A threonine on one of the target's strands is the landmark of this site, offering both its backbone and its side chain to a partner. The target is a THUMP domain-containing protein from Nitrososphaerota, and the binder is a helical minibinder of 69 residues. All structures and outcomes here are computed predictions, untested by experiment.

Target sequence: MTGSGQQGSAISVKARAICGPTESEEKIRQAIVRALGLTREPSFTAHKLTGVFGEPITVLETELAGMDAEAALRRLEESLPSGYLEAGTESAGRVKTIHVRLNKQFALLGVIQPVSEDAIKIEIRIRKEY

Starting binder: MSEKEIEEKKKELREIMLQYINYAKKIGNEKMAKLFEDGFKKFVESNDLKEGERLYKEINRILRSPDFQ

A model of the two together, with the target as the first chain:
Amino acid sequence: MTGSGQQGSAISVKARAICGPTESEEKIRQAIVRALGLTREPSFTAHKLTGVFGEPITVLETELAGMDAEAALRRLEESLPSGYLEAGTESAGRVKTIHVRLNKQFALLGVIQPVSEDAIKIEIRIRKEY
Amino acid sequence: MSEKEIEEKKKELREIMLQYINYAKKIGNEKMAKLFEDGFKKFVESNDLKEGERLYKEINRILRSPDFQ
């Protein structure tokens, strides 16, 4: 159903994407910002890893809380089929977690498009009501 | 390749595997962390560079896998 997540309100929204050596970190950050519907760039954490050929790999991550997390949840609910969201949902006690995977290139253009590989991975934690 | 060079590569590979373990733990992905730790343990037990390289490729594949991303 629609509304404020029907079963609770957003605790947090985490988003992350792998930035390879041939990709622009700035463009990946912009893709994440647009996927979440943000009006300004949030704080990002960069996790530095080493790929199998010695190449640098950066995982860019941000976490939203409060009103920003609620707004991002509402945007994704409006943009994605309910069946997709339900299929990506796990529950543990009073917390529900929704997993979303979006195309990085389409997100940079403002288009919400699910993808299975090389995605912006979004994790939405929701506190259930009652 | 010299014995010294092999040992240096094994040390570097162990340090790299620890990067992945630390990352998985830092982001709170316990399933990923366990898989990376299992790979690291197998490398340490074998103490073989070729096996370590194979295990590292699998660790990198898991990082990029839709099931874990």
């Amino acid at each position: 159903m629609t509304g404020s997540g029907q079963q609770g309100s957003a605790i947090s929204v985490k988003a992350r994407a792998i930035c390879g050596p041939t990709e622009s970190e700035e463009k990946i950050r912009q893709a994440i910002v647009r996927a979440l519907g943000l009006t300004r760039e949030p704080s990002f954490t960069a996790h530095k890893l080493t790929g199998v050929f010695g190449e640098p790999i950066t995982v860019l991550e941000t976490e939203l809380a409060g009103m920003d997390a609620e707004a991002a949840l509402r945007r994704l609910e409006e943009s994605l089929p309910s069946g997709y969201l339900e299929a990506g949902t796990e529950s543990a006690g009073r917390v529900k977690t929704i997993h979303v995977r979006l195309n990085k290139q389409f997100a940079l253009l403002g288009v919400i498009q699910p993808v299975s590989e090389d995605a912006i991975k979004i994790e939405i934690r929701i506190r259930k009501e009652y | 390749m010299s014995e010294k060079e092999i040992e240096e590569k094994k040390k570097e590979l162990r340090e790299i595997m620890l990067q992945y373990i630390n990352y998985a733990k830092k982001i709170g992905n316990e399933k990923m962390a366990k898989l990376f730790e299992d790979g690291f343990k197998k490398f340490v037990e074998s103490n073989d560079l070729k096996e370590g390289e194979r295990l590292y490729k699998e660790i990198n594949r898991i990082l990029r896998s839709p099931d874990f991303q």

That threonine is target Thr50, and binder Gln19, Tyr20 and Tyr56 hydrogen-bond to its backbone. The binder's first and third helices also cover target Ile18, Leu49 and Val52, while its tail reaches target Arg101 and Lys121. Each step mutates the running best, initially the starting binder, and is judged against it.

## Step 1: Tyr20

With isoleucine in place of Tyr20, computed binding goes down sharply. The tyrosine, on the first helix, lies against target Leu49 and hydrogen-bonds to the Thr50 backbone. Isoleucine is shorter and has no polar group, which may be why the variant finds no reliable pose.

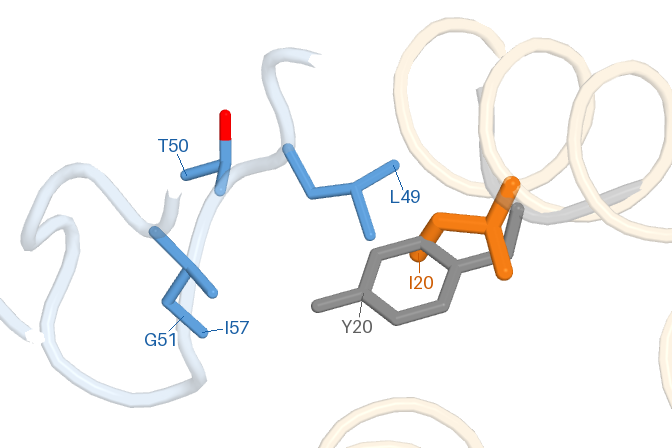
Isoleucine (orange) in place of Tyr20 (gray), overlaid on the earlier pose, with target Leu49, Thr50, Gly51 and Ile57 in blue. Dashes in these pictures mark polar contacts in a single prediction; the text goes by what most predictions agree on, which may be fewer bonds.

## Step 2: Tyr23

Histidine in place of Tyr23 badly underperforms in silico. One helical turn along, this tyrosine covers target His47, Leu49 and Val59. The variant cannot be placed with confidence; a smaller, more polar ring probably covers that patch poorly.

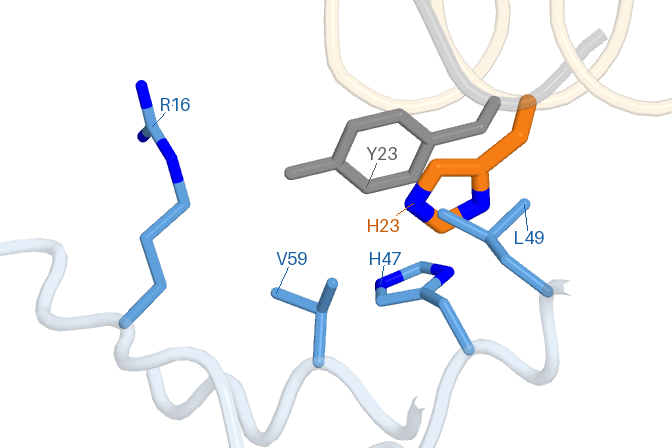
Histidine in place of Tyr23, overlaid on the earlier pose, with target Arg16, His47, Leu49 and Val59.

## Step 3: Gln19

Asparagine in place of Gln19 is expected to hurt severely. The glutamine hydrogen-bonds with target Thr50, including its backbone. Asparagine keeps the amide but is a methylene shorter, and the docking becomes uncertain, suggesting that reach matters.

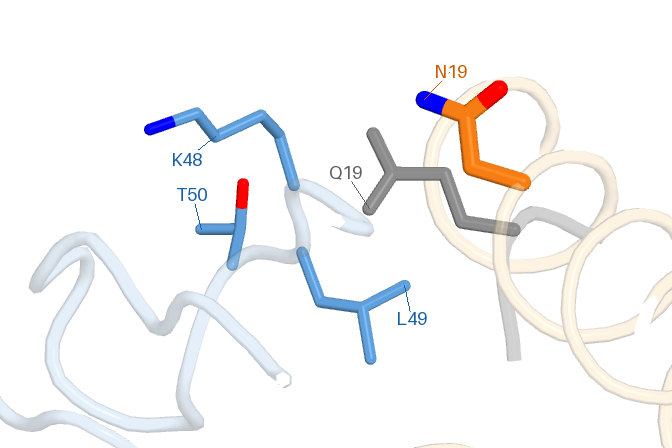
Asparagine in place of Gln19, with target Lys48, Leu49 and Thr50.

## Step 4: Tyr20

With glutamine in place of Tyr20, predicted binding is greatly reduced. Glutamine could in principle hydrogen-bond to target Thr50, yet no dependable pose emerges. A flexible amide seems a poor substitute for a rigid ring resting on target Leu49.

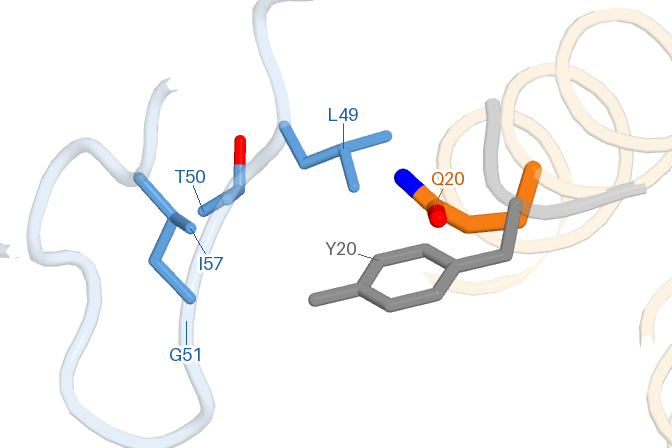
Glutamine in place of Tyr20, overlaid on the earlier pose, with target Leu49, Thr50, Gly51 and Ile57.

## Step 5: Tyr20 and Asn60

Phenylalanine in place of Tyr20, together with tyrosine in place of Asn60, sends computed binding far down. The first mutation removes the hydroxyl that can bond to target Thr50; the second adds bulk where the third helix meets target Val52. The pose is left unresolved, and either change could be responsible.

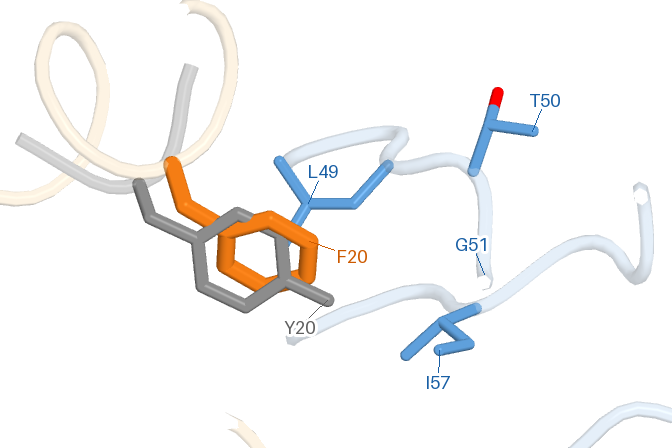
Phenylalanine in place of Tyr20, with target Leu49, Thr50, Gly51 and Ile57.

## Step 6: Tyr56

Glutamine in place of Tyr56 underperforms in silico. This third-helix tyrosine hydrogen-bonds to the target backbone from Thr50 to Val52 and leans on Gly51 and Val52. Glutamine keeps only the Val52 contact. Binder Ile59 and Phe68 gain contacts, but Ile16 and Leu63 lose theirs, so the binder may sit less well overall.

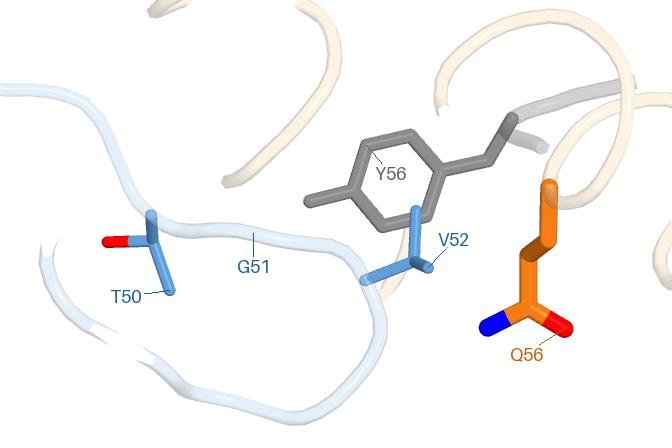
Glutamine in place of Tyr56, with target Thr50, Gly51 and Val52.

## Step 7: Asn60

With phenylalanine in place of Asn60, predicted binding is reduced. The asparagine touches target Val52, whereas the ring meets target Ile57, and binder Arg64 gains a salt bridge to target Asp118. These contacts do not readily explain the decline.

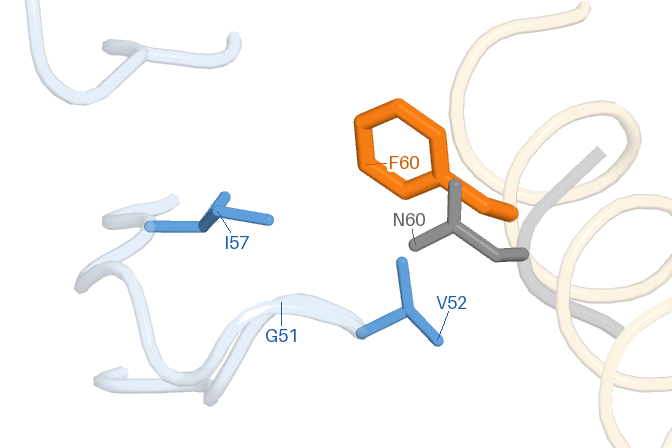
Phenylalanine in place of Asn60, with target Gly51, Val52 and Ile57.

## Step 8: Ile6

Valine in place of Ile6 outperforms the starting binder in silico and gives a new running best. Neither residue, early in the first helix, makes steady contact with the target, so the interface offers no explanation for the gain.

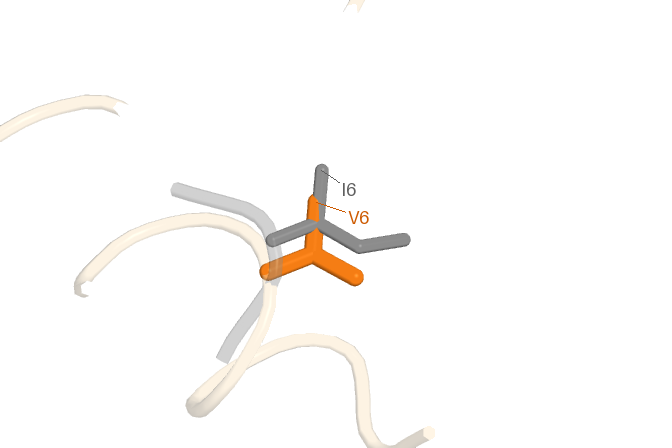
Valine in place of Ile6, with no target residue near enough to show.

## Step 9: Ile27 and Pro66

Glutamine in place of Ile27 and threonine in place of Pro66 are together expected to hurt greatly. In the running best, Ile27 touches target Arg16, while Pro66 rests on target Ser116 and bonds through its backbone to target Arg101. The variant has no convincing pose. Lost nonpolar contact or a floppier tail could be the cause, but the effects cannot be separated.

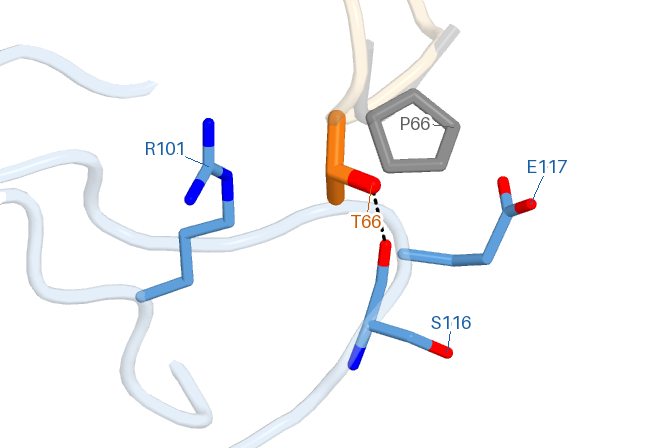
Threonine in place of Pro66, with target Arg101, Ser116 and Glu117.

## Step 10: Arg64

With phenylalanine in place of Arg64, computed binding goes down. The arginine, ending the third helix, only grazes target Ile18 and Ile57. The ring settles against both, and the tail gains backbone hydrogen bonds to target Lys121 and Arg16. All this looks favorable and leaves the loss unexplained.

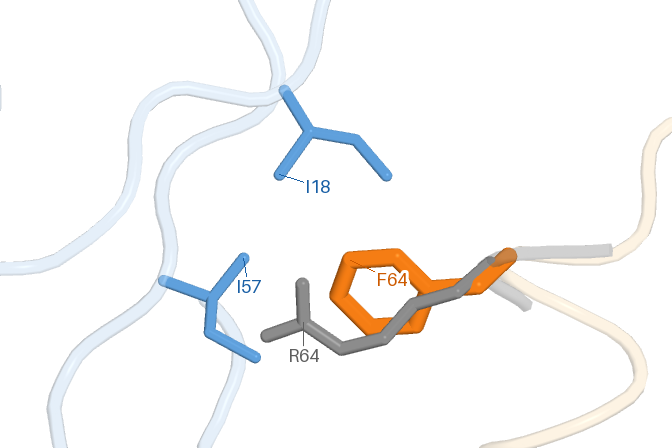
Phenylalanine in place of Arg64, with target Ile18 and Ile57.

## Step 11: Ile16 and Tyr56

Aspartate in place of Ile16, paired with arginine in place of Tyr56, underperforms by a wide margin in silico. Both original residues sit against the target's Thr50 to Val52 stretch, and the variant docks unreliably. Burying charges there is probably costly, though neither mutation can be singled out.

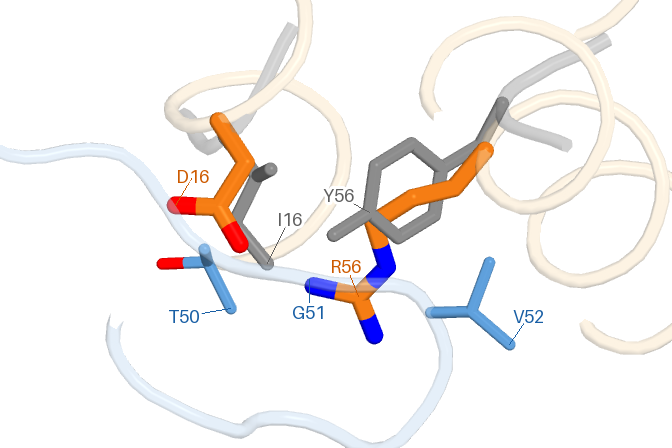
Aspartate in place of Ile16 and arginine in place of Tyr56, with target Thr50, Gly51 and Val52.

## Step 12: Tyr56

With leucine in place of Tyr56, predicted binding is greatly improved, and the mutation joins Val6 in the running best. Leucine gives up the tyrosine's hydrogen bonds to the target backbone and touches only target Val52. Binder Asn60 leaves that valine, and binder Gln69 gains a hydrogen bond to target Arg16. Glutamine here also touches only Val52 yet loses ground, so the likely advantage is a well-fitting nonpolar side chain against a nonpolar partner.

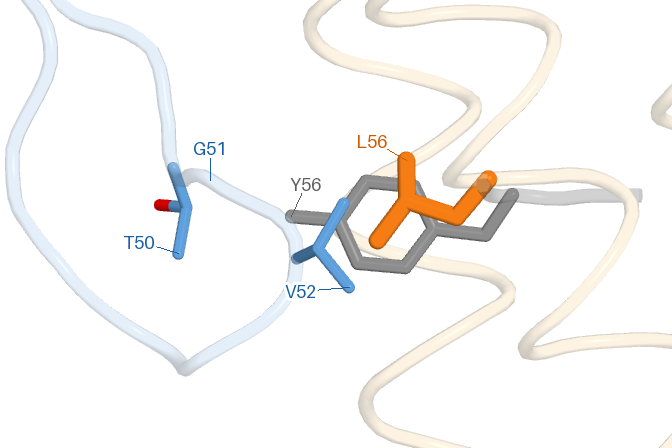
Leucine in place of Tyr56, with target Thr50, Gly51 and Val52.

## Step 13: Tyr23

Glutamine in place of Tyr23 drives computed binding steeply down. The ring spanning target His47, Leu49 and Val59 is gone, and so is any well-defined pose. Taken with the histidine result, this suggests a need for a broad aromatic face that polar groups cannot supply.

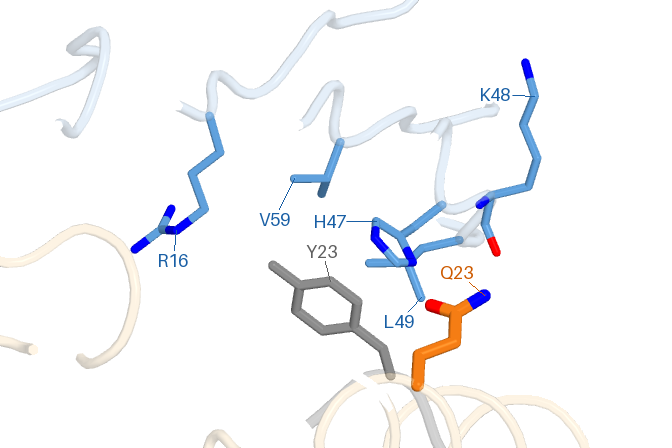
Glutamine in place of Tyr23, overlaid on the earlier pose, with target Arg16, His47, Leu49 and Val59.

## Step 14: Ile27

Serine in place of Ile27 is expected to hurt. The isoleucine now just brushes target His47 and Glu61. Serine hydrogen-bonds to that glutamate, and binder Tyr23 gains bonds to target Glu61 and Arg16, while binder Gln69 loses its bond to Arg16. The new polar contacts may not repay the cost of shedding water.

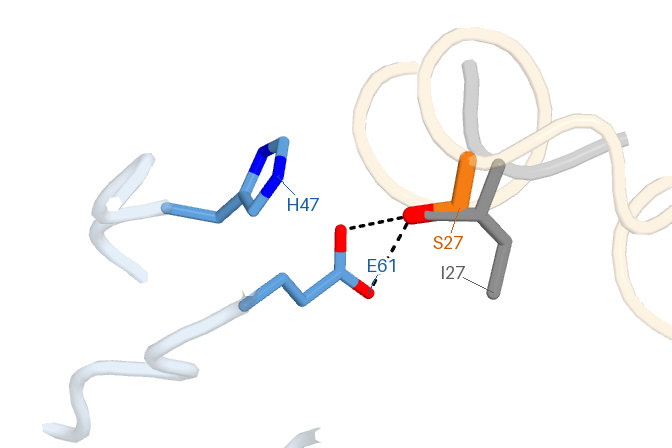
Serine in place of Ile27, with target His47 and Glu61.

## Step 15: Leu56

With isoleucine in place of Leu56, predicted binding is reduced. Both isomers touch target Val52, but binder Leu63 comes off target Leu49 and binder Gln69 loses target Arg16, despite new contacts from binder Glu53 and Arg64. Branching nearer the backbone may shift how the third helix sits.

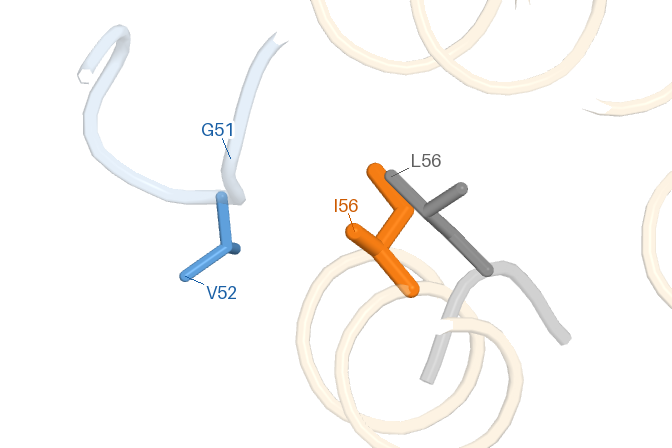
Isoleucine in place of Leu56, with target Gly51 and Val52.

## Step 16: Val44 and Arg64

Isoleucine in place of Val44, with phenylalanine in place of Arg64, outperforms the running best in silico, and both are kept. Position 44, on the second helix, has no steady target contact before or after. The arginine touches target Ile18, and the ring extends that coverage to target Ile57. Binder Tyr23 and Ile27 close onto target Arg16 as Gln69 lets go. Since the same phenylalanine loses ground in step 10, the gain may reflect Ile44, the Leu56 background, or a combination.

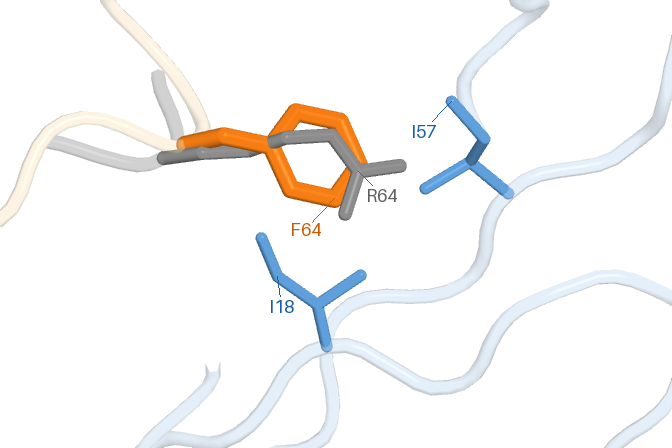
Phenylalanine in place of Arg64, with target Ile18 and Ile57.

## Step 17: Gln19

With tryptophan in place of Gln19, computed binding goes down heavily. The glutamine lies along target Leu49 while hydrogen-bonding to Thr50. The bulky indole probably cannot reproduce that geometry, and the variant has no trustworthy placement.

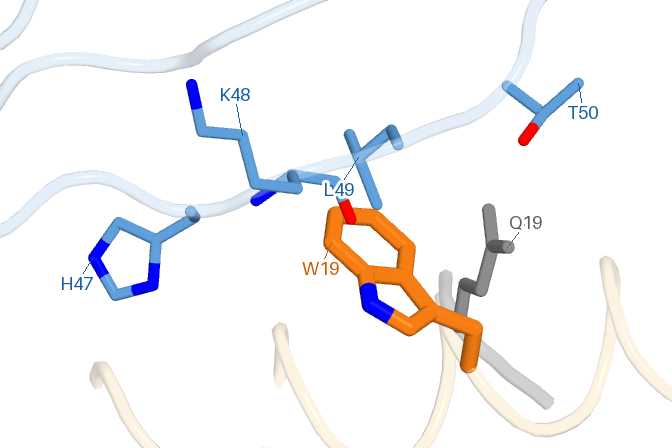
Tryptophan in place of Gln19, overlaid on the earlier pose, with target His47, Lys48, Leu49 and Thr50.

## What this target wants

The overall best is the step 16 design, carrying Val6, Ile44, Leu56 and Phe64. Its predicted binding is much improved over the start, and its interface is modelled with confidence.

Final binder: MSEKEVEEKKKELREIMLQYINYAKKIGNEKMAKLFEDGFKKFIESNDLKEGERLLKEINRILFSPDFQ

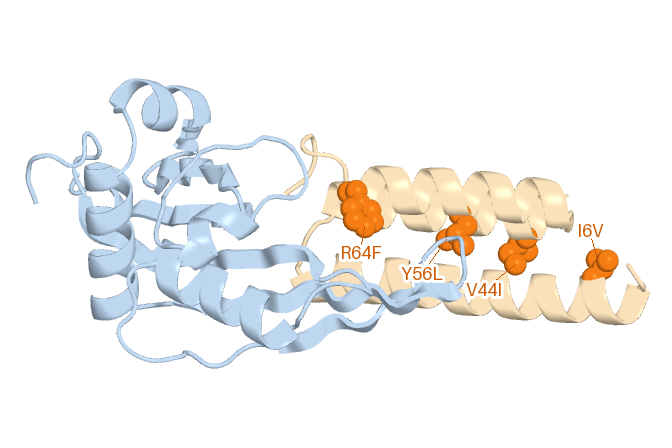
The final complex, with the target pale blue, the binder pale orange and the mutated side chains as orange spheres.

The predictions favor a first helix with glutamine at 19 and tyrosine at 20 to hydrogen-bond to target Thr50, and tyrosine at 23 to cover target His47, Leu49 and Val59. Every replacement tried at these positions, whether shorter or bulkier, is expected to hurt severely.

On the third helix they favor nonpolar fit: leucine at 56 against target Val52, rather than tyrosine, glutamine or isoleucine. Binder Leu63, never mutated, covers target Ile18 and Leu49, and phenylalanine at 64 is favored only in the company of Ile44 and Leu56. They also favor keeping binder Ile16 and the tail's Pro66, though both are changed only in pairs. They argue against an aromatic ring at 60, serine at 27 and, less certainly, new charges beside target Thr50.